# Side-chain replacements in a minibinder against a Burkholderia phosphopantetheine attachment domain protein

The site on this Burkholderia phosphopantetheine attachment domain protein posed a problem of mixed chemistry. Leucines and phenylalanines lay beside aspartates and an arginine on a mostly helical surface. Covering nonpolar groups generally favors association, whereas stripping water from charged groups carries a cost, and here the two kinds were neighbors.

Target sequence: MTATPTTSGLTRARFLADVASAARVDVSALSDGLAPFEAGLDSLRLLVLIDGWRKVGVELGFGELAERRTLGDWWALIEARGRGGA

Starting sequence of the 77-residue minibinder: SPALEALEQFAAEHLAKPKLDFSSFEDILFAAVHTGKMLGAKEELLRRLRRIEKLAGKRSPRAEARARQVIKKVEAQ

Predicted structure:
Amino acid sequence: MTATPTTSGLTRARFLADVASAARVDVSALSDGLAPFEAGLDSLRLLVLIDGWRKVGVELGFGELAERRTLGDWWALIEARGRGGA
Amino acid sequence: SPALEALEQFAAEHLAKPKLDFSSFEDILFAAVHTGKMLGAKEELLRRLRRIEKLAGKRSPRAEARARQVIKKVEAQ
Repeated sequence: MTATPTTSGLTRARFLADVASAARVDVSALSDGLAPFEAGLDSLRLLVLIDGWRKVGVELGFGELAERRTLGDWWALIEARGRGGA
Repeated sequence: SPALEALEQFAAEHLAKPKLDFSSFEDILFAAVHTGKMLGAKEELLRRLRRIEKLAGKRSPRAEARARQVIKKVEAQ
């Protein structure tokens, strides 16, 4: 019996922790409606996150994330790519 | 500008790696343009992008050409 049928090495919990760290806020301040760049996300720190997420099988571009305003939209993209990126 | 300086340094470090990841390089260019627009620092952005273009030319004609395209788009704005 397989315990976990899903994806990739990037869980929602880890994604949120990574974004919170990059934006210098508590994870508790994050919501799907939050706009990460408006909340203070540093572009350089986001680049580092993108590189790290790529290494665990989630392929994203800076421009793709920048086109999407909210954290919820970012996670939806990651979820789709984590399944398909392997 | 410390933000643009850091992005230029990140680009240089990326170009110095044993393997060049073209998609990652493109992302650094896009992040620099995004930051330059937020700061209203077009002239500094162009100076730094031109330095990145020269460094990219030592590694890859493709990376150099991409940096040049980005520079031309910034100049047209």

All structures and binding effects described here were computed, and none was measured.

In the starting model, the binder's first helix placed L7 against target L44, and F10 against target L44, L47 and V48. On its second helix, I28 met target L47, H34 met target F62, and A31 touched both. Binder S24 and D27 made the polar contacts, both reaching target R54. Each mutant was compared with the template, meaning the best design up to that point, and all replacements were in the binder.

Mutant 1. The predicted effect of F30Q on binding was favorable. The original phenylalanine, on the second helix, only grazed target F62, whereas glutamine settled against that ring. Although glutamine ends in a polar amide, its flexible methylene groups can lie along an aromatic surface, and it may have fitted where the rigid phenyl group could not. F30Q became part of the template.

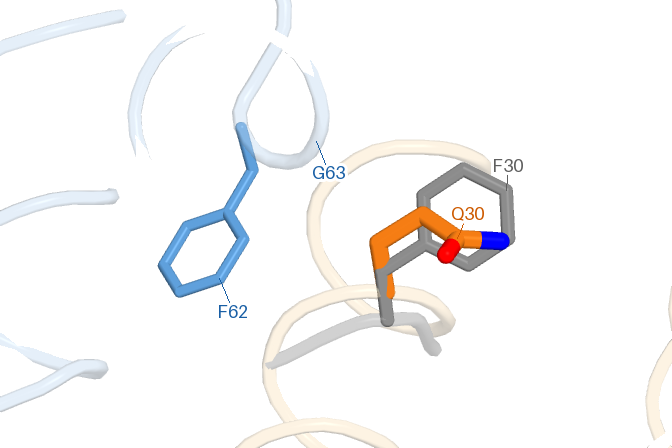
F30Q beside target F62 and G63, with the old side chain in gray, the new one in orange and target residues in blue. These views use one predicted model apiece and draw its polar contacts as dashes; a bond that most other predictions lack is treated as absent in the text.

Mutant 2. Once A31R was introduced, the modelled interaction with the target weakened sharply. In the template, the methyl group of A31 sat against target L47 and F62, but with arginine there was no reliable model of the complex. A long, charged side chain probably lacked both room and a compensating partner in this nonpolar spot. The template kept alanine.

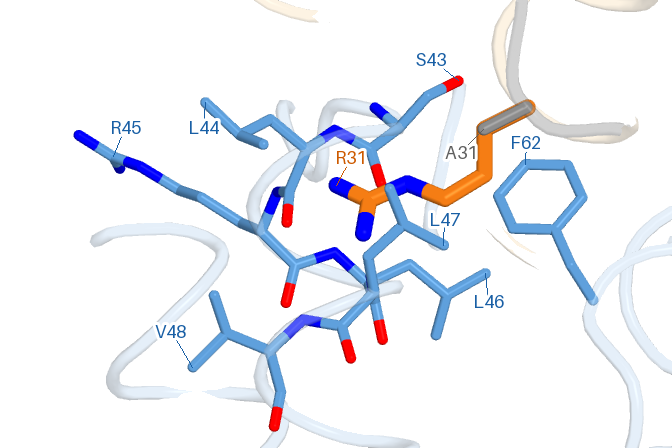
A31R overlaid on the template's pose, near target S43 through V48 and F62.

Mutant 3. The A31W variant was predicted to lose much of its affinity. Tryptophan is uncharged and might seem a natural partner for target L47 and F62, yet the binder could no longer be placed with confidence. This suggested that bulk alone was enough to disrupt the close approach that alanine allowed. The replacement was dropped.

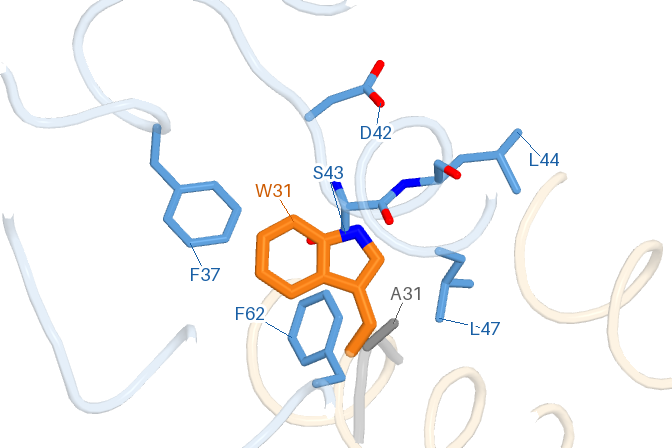
A31W overlaid on the template's pose, with target residues including F37, L44, L47 and F62.

Mutant 4. Computed affinity following L7I+Q30L turned out about the same. On the first helix, L7 had rested on target L44, while isoleucine only brushed target S43. At position 30, glutamine's packing against target F62 gave way to glancing contacts with target F62 and G63. Both positions seemed less engaged, so the contacts did not readily explain the neutral result. Neither replacement was carried forward.

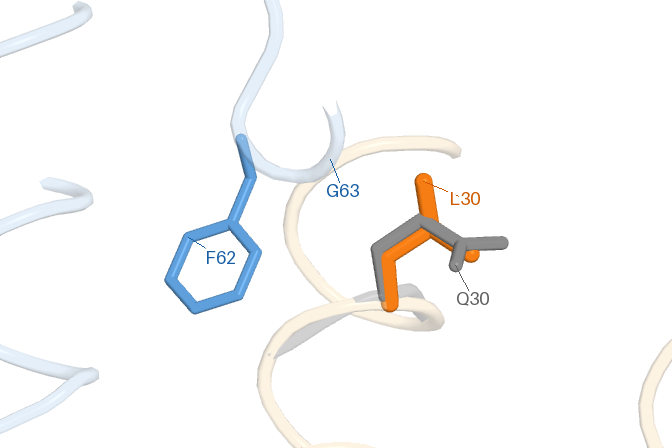
Q30L next to target F62 and G63.

Mutant 5. The effect of A6Y+Q30M on predicted binding was strongly detrimental. Tyrosine leaned on target L44, which A6 of the first helix had hardly reached, and methionine covered target G63 as well as F62. However, binder F10 lost its contact with target L44. Tyrosine may have competed with F10 for that leucine, although the two replacements were not tested separately. The template stayed as it was.

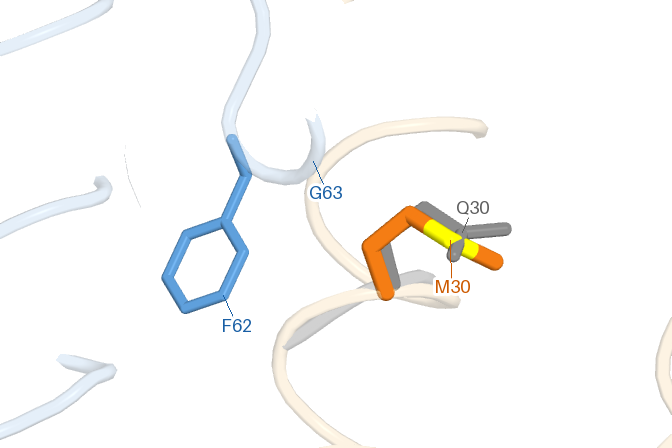
Q30M next to target F62 and G63.

Mutant 6. With A31Y in place, the interaction was predicted to become far weaker. The snug contact of alanine with target L47 and F62 gave way to an uncertain binding arrangement. As with tryptophan, a rigid ring probably held the second helix away from the target surface. Alanine was retained.

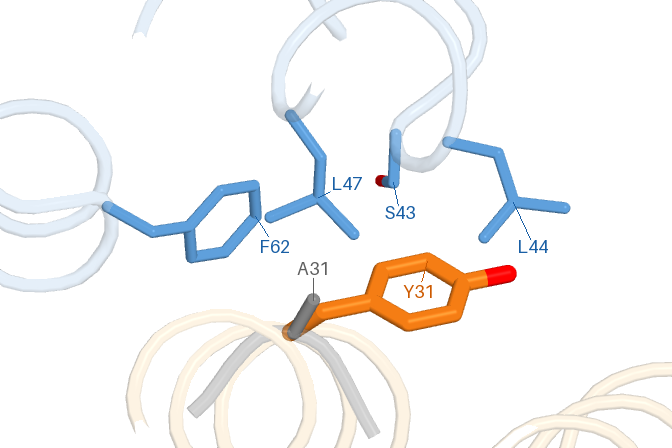
A31Y among target S43, L44, L47 and F62.

Mutant 7. The A31M variant suffered a large loss of computed affinity. Methionine is nonpolar and flexible, so it can often adapt to spaces that exclude rings. Even so, it yielded no dependable complex, which implied that the space beside target L47 and F62 was too small for a longer side chain. The template was unchanged.

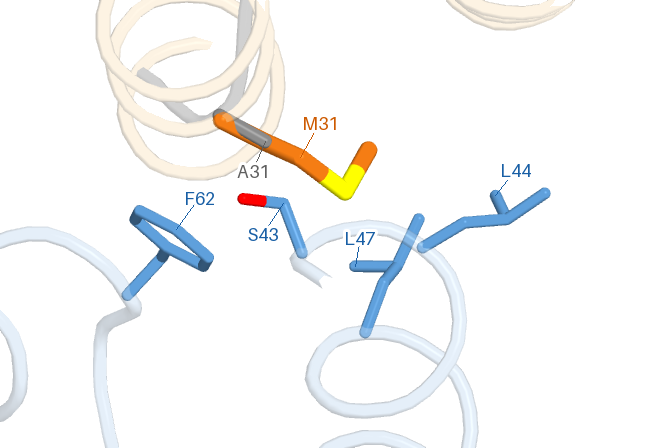
A31M among target S43, L44, L47 and F62.

Mutant 8. Predicted affinity following F10Y+A31L turned out much lower. In the template, F10 lay against target L44 and L47, and A31 against target L47 and F62. The pair added a hydroxyl at one nonpolar contact and three carbons at the other, and the binder's position became uncertain. This mutant alone could not show which change mattered, and both were set aside.

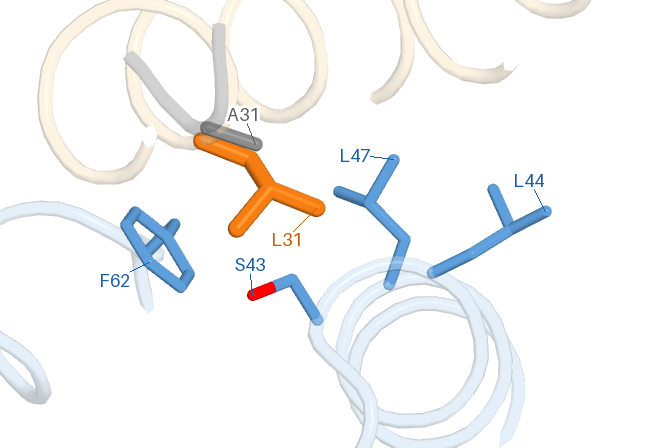
A31L with target S43, L44, L47 and F62.

Mutant 9. The modelled effect of A31L alone on binding was severely detrimental. Again, no trustworthy arrangement replaced alanine's fit against target L47 and F62, probably because the branched side chain crowded them. Leucine was therefore sufficient to cause a loss like that of the preceding pair, leaving the effect of F10Y unknown. A31 remained in the template.

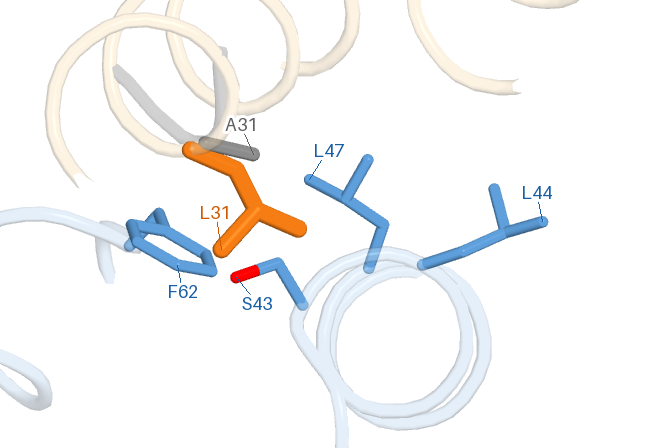
A31L overlaid on the template's pose, with target S43, L44, L47 and F62.

Mutant 10. Once P18E was introduced, the predicted interaction persisted essentially unaltered. Position 18 lay in a binder loop, where neither proline nor glutamate made a lasting contact with the target. The added charge and backbone freedom apparently mattered little away from the interface. The template kept proline.

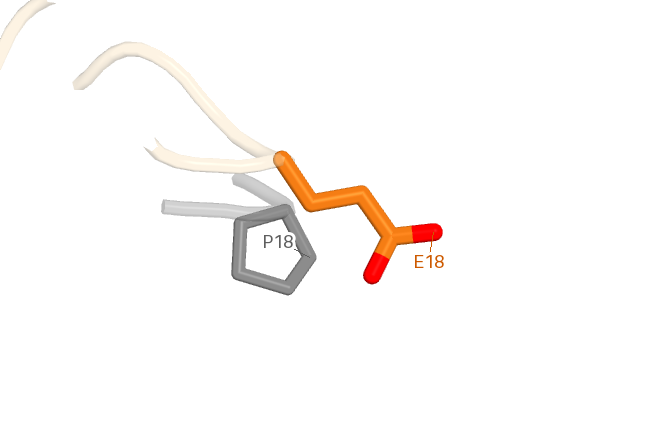
P18E, with no target residue near enough to be drawn.

Mutant 11. The D27V variant was expected to lose a great deal of affinity. From the second helix, D27 had formed a salt bridge with target R54, hydrogen-bonded to the backbone of target F62 and packed against that same residue. Valine is similar in size but can make neither polar interaction, which probably explained why no convincing complex emerged. Aspartate stayed.

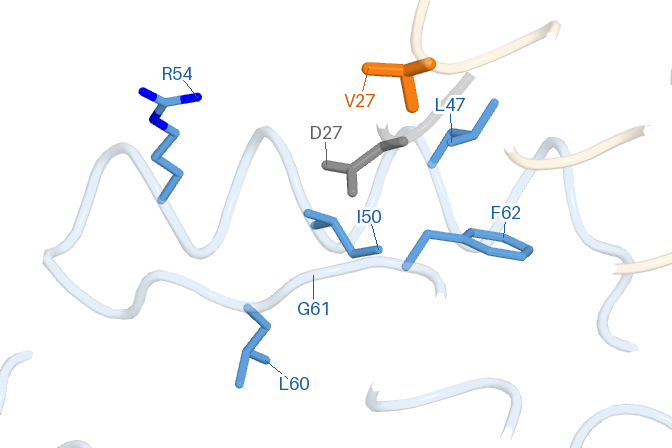
D27V near target L47, I50, R54 and L60 through F62.

Mutant 12. Modelled affinity following D27L turned out far lower. Leucine lay against target I50 and D51, giving up aspartate's links to target R54 and F62. Other binder residues took over those partners: D21 formed a salt bridge with target R54, S23 packed against it, and Q30 hydrogen-bonded to the backbone of target F62. These substitutes apparently could not match one well-placed carboxylate, and the replacement was rejected.

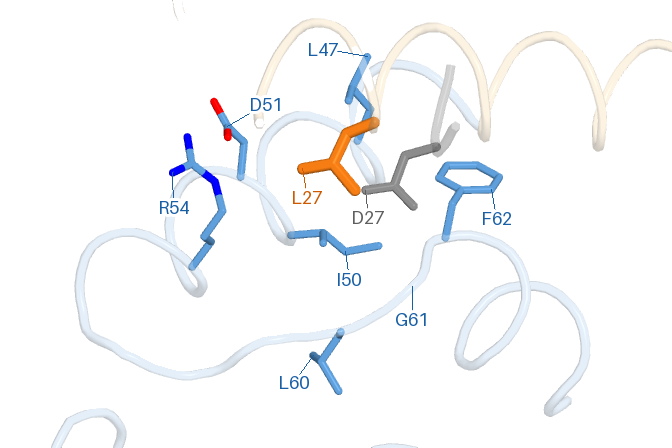
D27L with target residues including I50, D51, R54 and F62.

Mutant 13. The computed effect of A6I+S24Y on binding was detrimental. Isoleucine made fuller contact with target L44 than alanine had. On the second helix, S24 had hydrogen-bonded to target D51 and R54 in this template, whereas tyrosine lay against target L47. Depriving two charged groups of a partner may have cost more than the new packing returned, though A6I could also have contributed. Neither was kept.

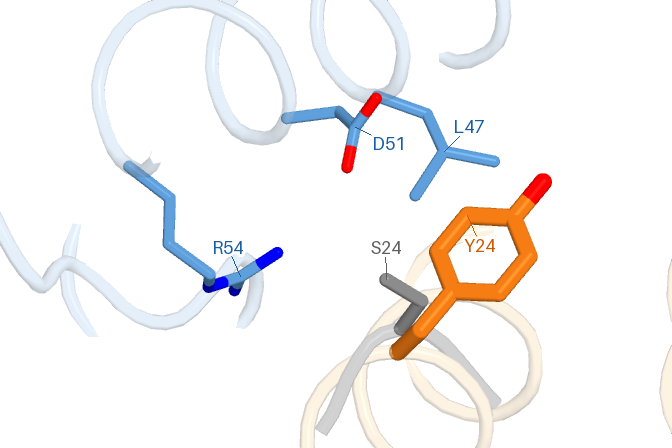
S24Y beside target L47, D51 and R54.

Mutant 14. Once A3M+H34F was introduced, the predicted interaction strengthened. On the first helix, A3 had made no persistent contact, while methionine reached target D42. On the second, H34 had touched target F37 and F62 in the template, and phenylalanine kept both contacts while adding target A66. A nonpolar ring plausibly suited this aromatic patch better than histidine's polar one, but the gain could not be assigned to either replacement alone. Both joined F30Q in the template.

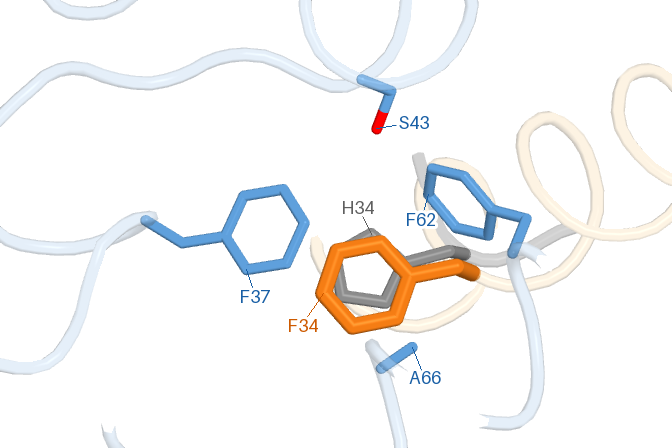
H34F among target F37, S43, F62 and A66.

Mutant 15. The A6M+A31E variant lost much of the new template's predicted affinity. A6 had only skimmed target L44, while A31 still nestled against target L47 and F62. The mutant could not be positioned reliably. Forcing a larger, charged group into that nonpolar contact was the likelier cause, given the other results at position 31, although A6M was never tested alone. The pair was discarded.

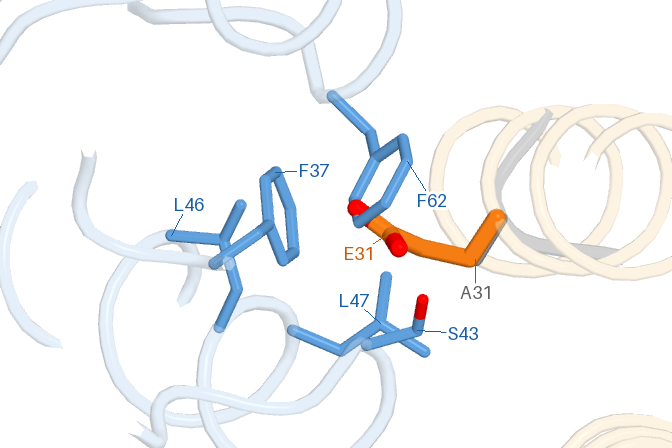
A31E overlaid on the template's pose, with target F37, S43, L46, L47 and F62.

Mutant 16. Computed affinity following D27L+Q30H turned out much lower. In the template, D27 sat near the like charge of target D51 but still bonded to target R54 and the F62 backbone, and Q30 rested on target F62. The mutant gave no credible bound structure. Any relief of repulsion was probably outweighed by the lost polar bonds, while histidine's share remained unclear. The template was retained.

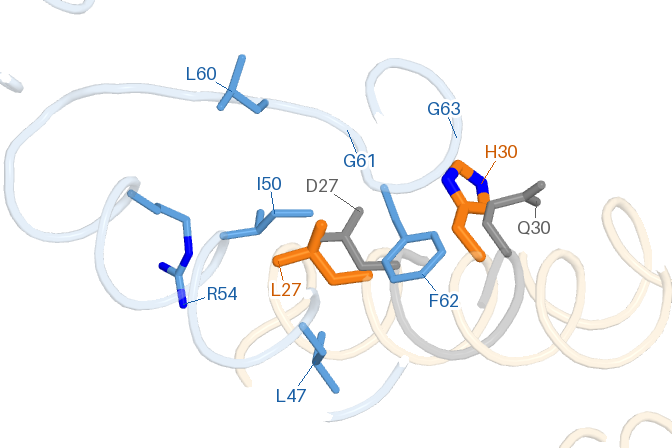
D27L+Q30H with target residues including I50, R54, F62 and G63.

Mutant 17. The predicted effect of F10G+A31L on binding was highly detrimental. Glycine removed the ring that had covered target L44 and L47, and it also tends to loosen helices. Leucine again added bulk where alanine had met target L47 and F62, and the binding arrangement was left unresolved. Since A31L had caused a large predicted loss by itself, the pair revealed little about F10. Neither replacement was adopted.

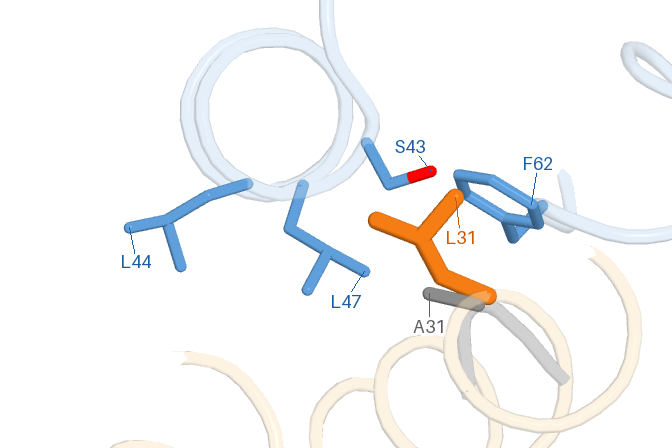
A31L overlaid on the template's pose, near target S43, L44, L47 and F62.

Mutant 18. With L7M introduced, the modelled interaction weakened. Methionine preserved leucine's contact with target L44 and added one with target S43. On the second helix, however, binder S24 lost its hydrogen bond to target D51, and binder I28 came away from target L47. The longer side chain may have shifted the binder's seating, so that one local gain brought two losses elsewhere. Leucine was kept.

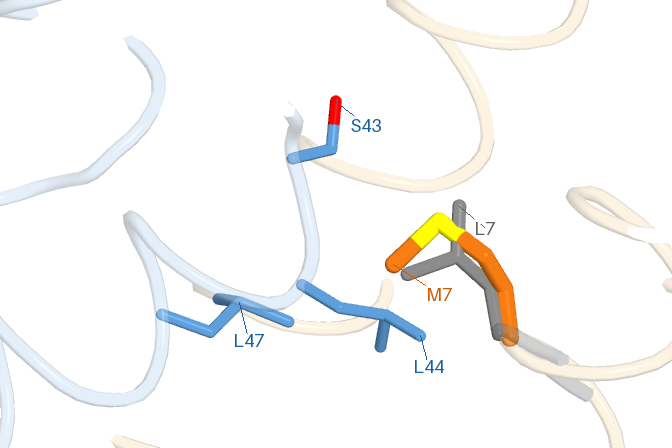
L7M beside target S43, L44 and L47.

The best design overall was mutant 14, which carried A3M+F30Q+H34F. It was predicted to bind far better than the starting design, and its interface was modelled with confidence.

Final sequence: SPMLEALEQFAAEHLAKPKLDFSSFEDILQAAVFTGKMLGAKEELLRRLRRIEKLAGKRSPRAEARARQVIKKVEAQ

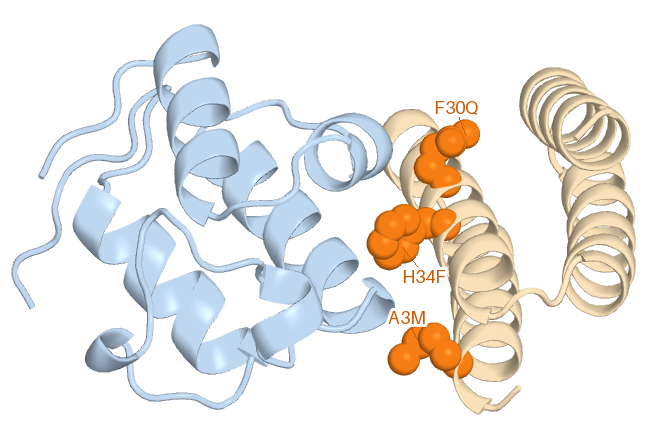
The whole final complex, with the target in pale blue, the binder in pale orange and the side chains of A3M+F30Q+H34F as orange spheres.

The predictions favored a binder whose second helix lay close against target L47 and F62. The clearest preferences were alanine at binder position 31, where every larger residue tried fared much worse, and aspartate at 27, which engaged both target R54 and the F62 backbone. Glutamine was preferred to phenylalanine at 30. Phenylalanine at 34, facing target F37, F62 and A66, was favored together with methionine at 3.

Around this center, the best model used nonpolar binder residues L7, F10 and I28 to cover target L44 and L47, and the small hydroxyl side chains of binder S24 and T35 to hydrogen-bond with target D51 and S43, respectively. Most of these supporting roles were not tested individually. The predictions argued against bulk at 31, nonpolar substitutes at 27, and larger side chains that gained a contact while displacing existing ones.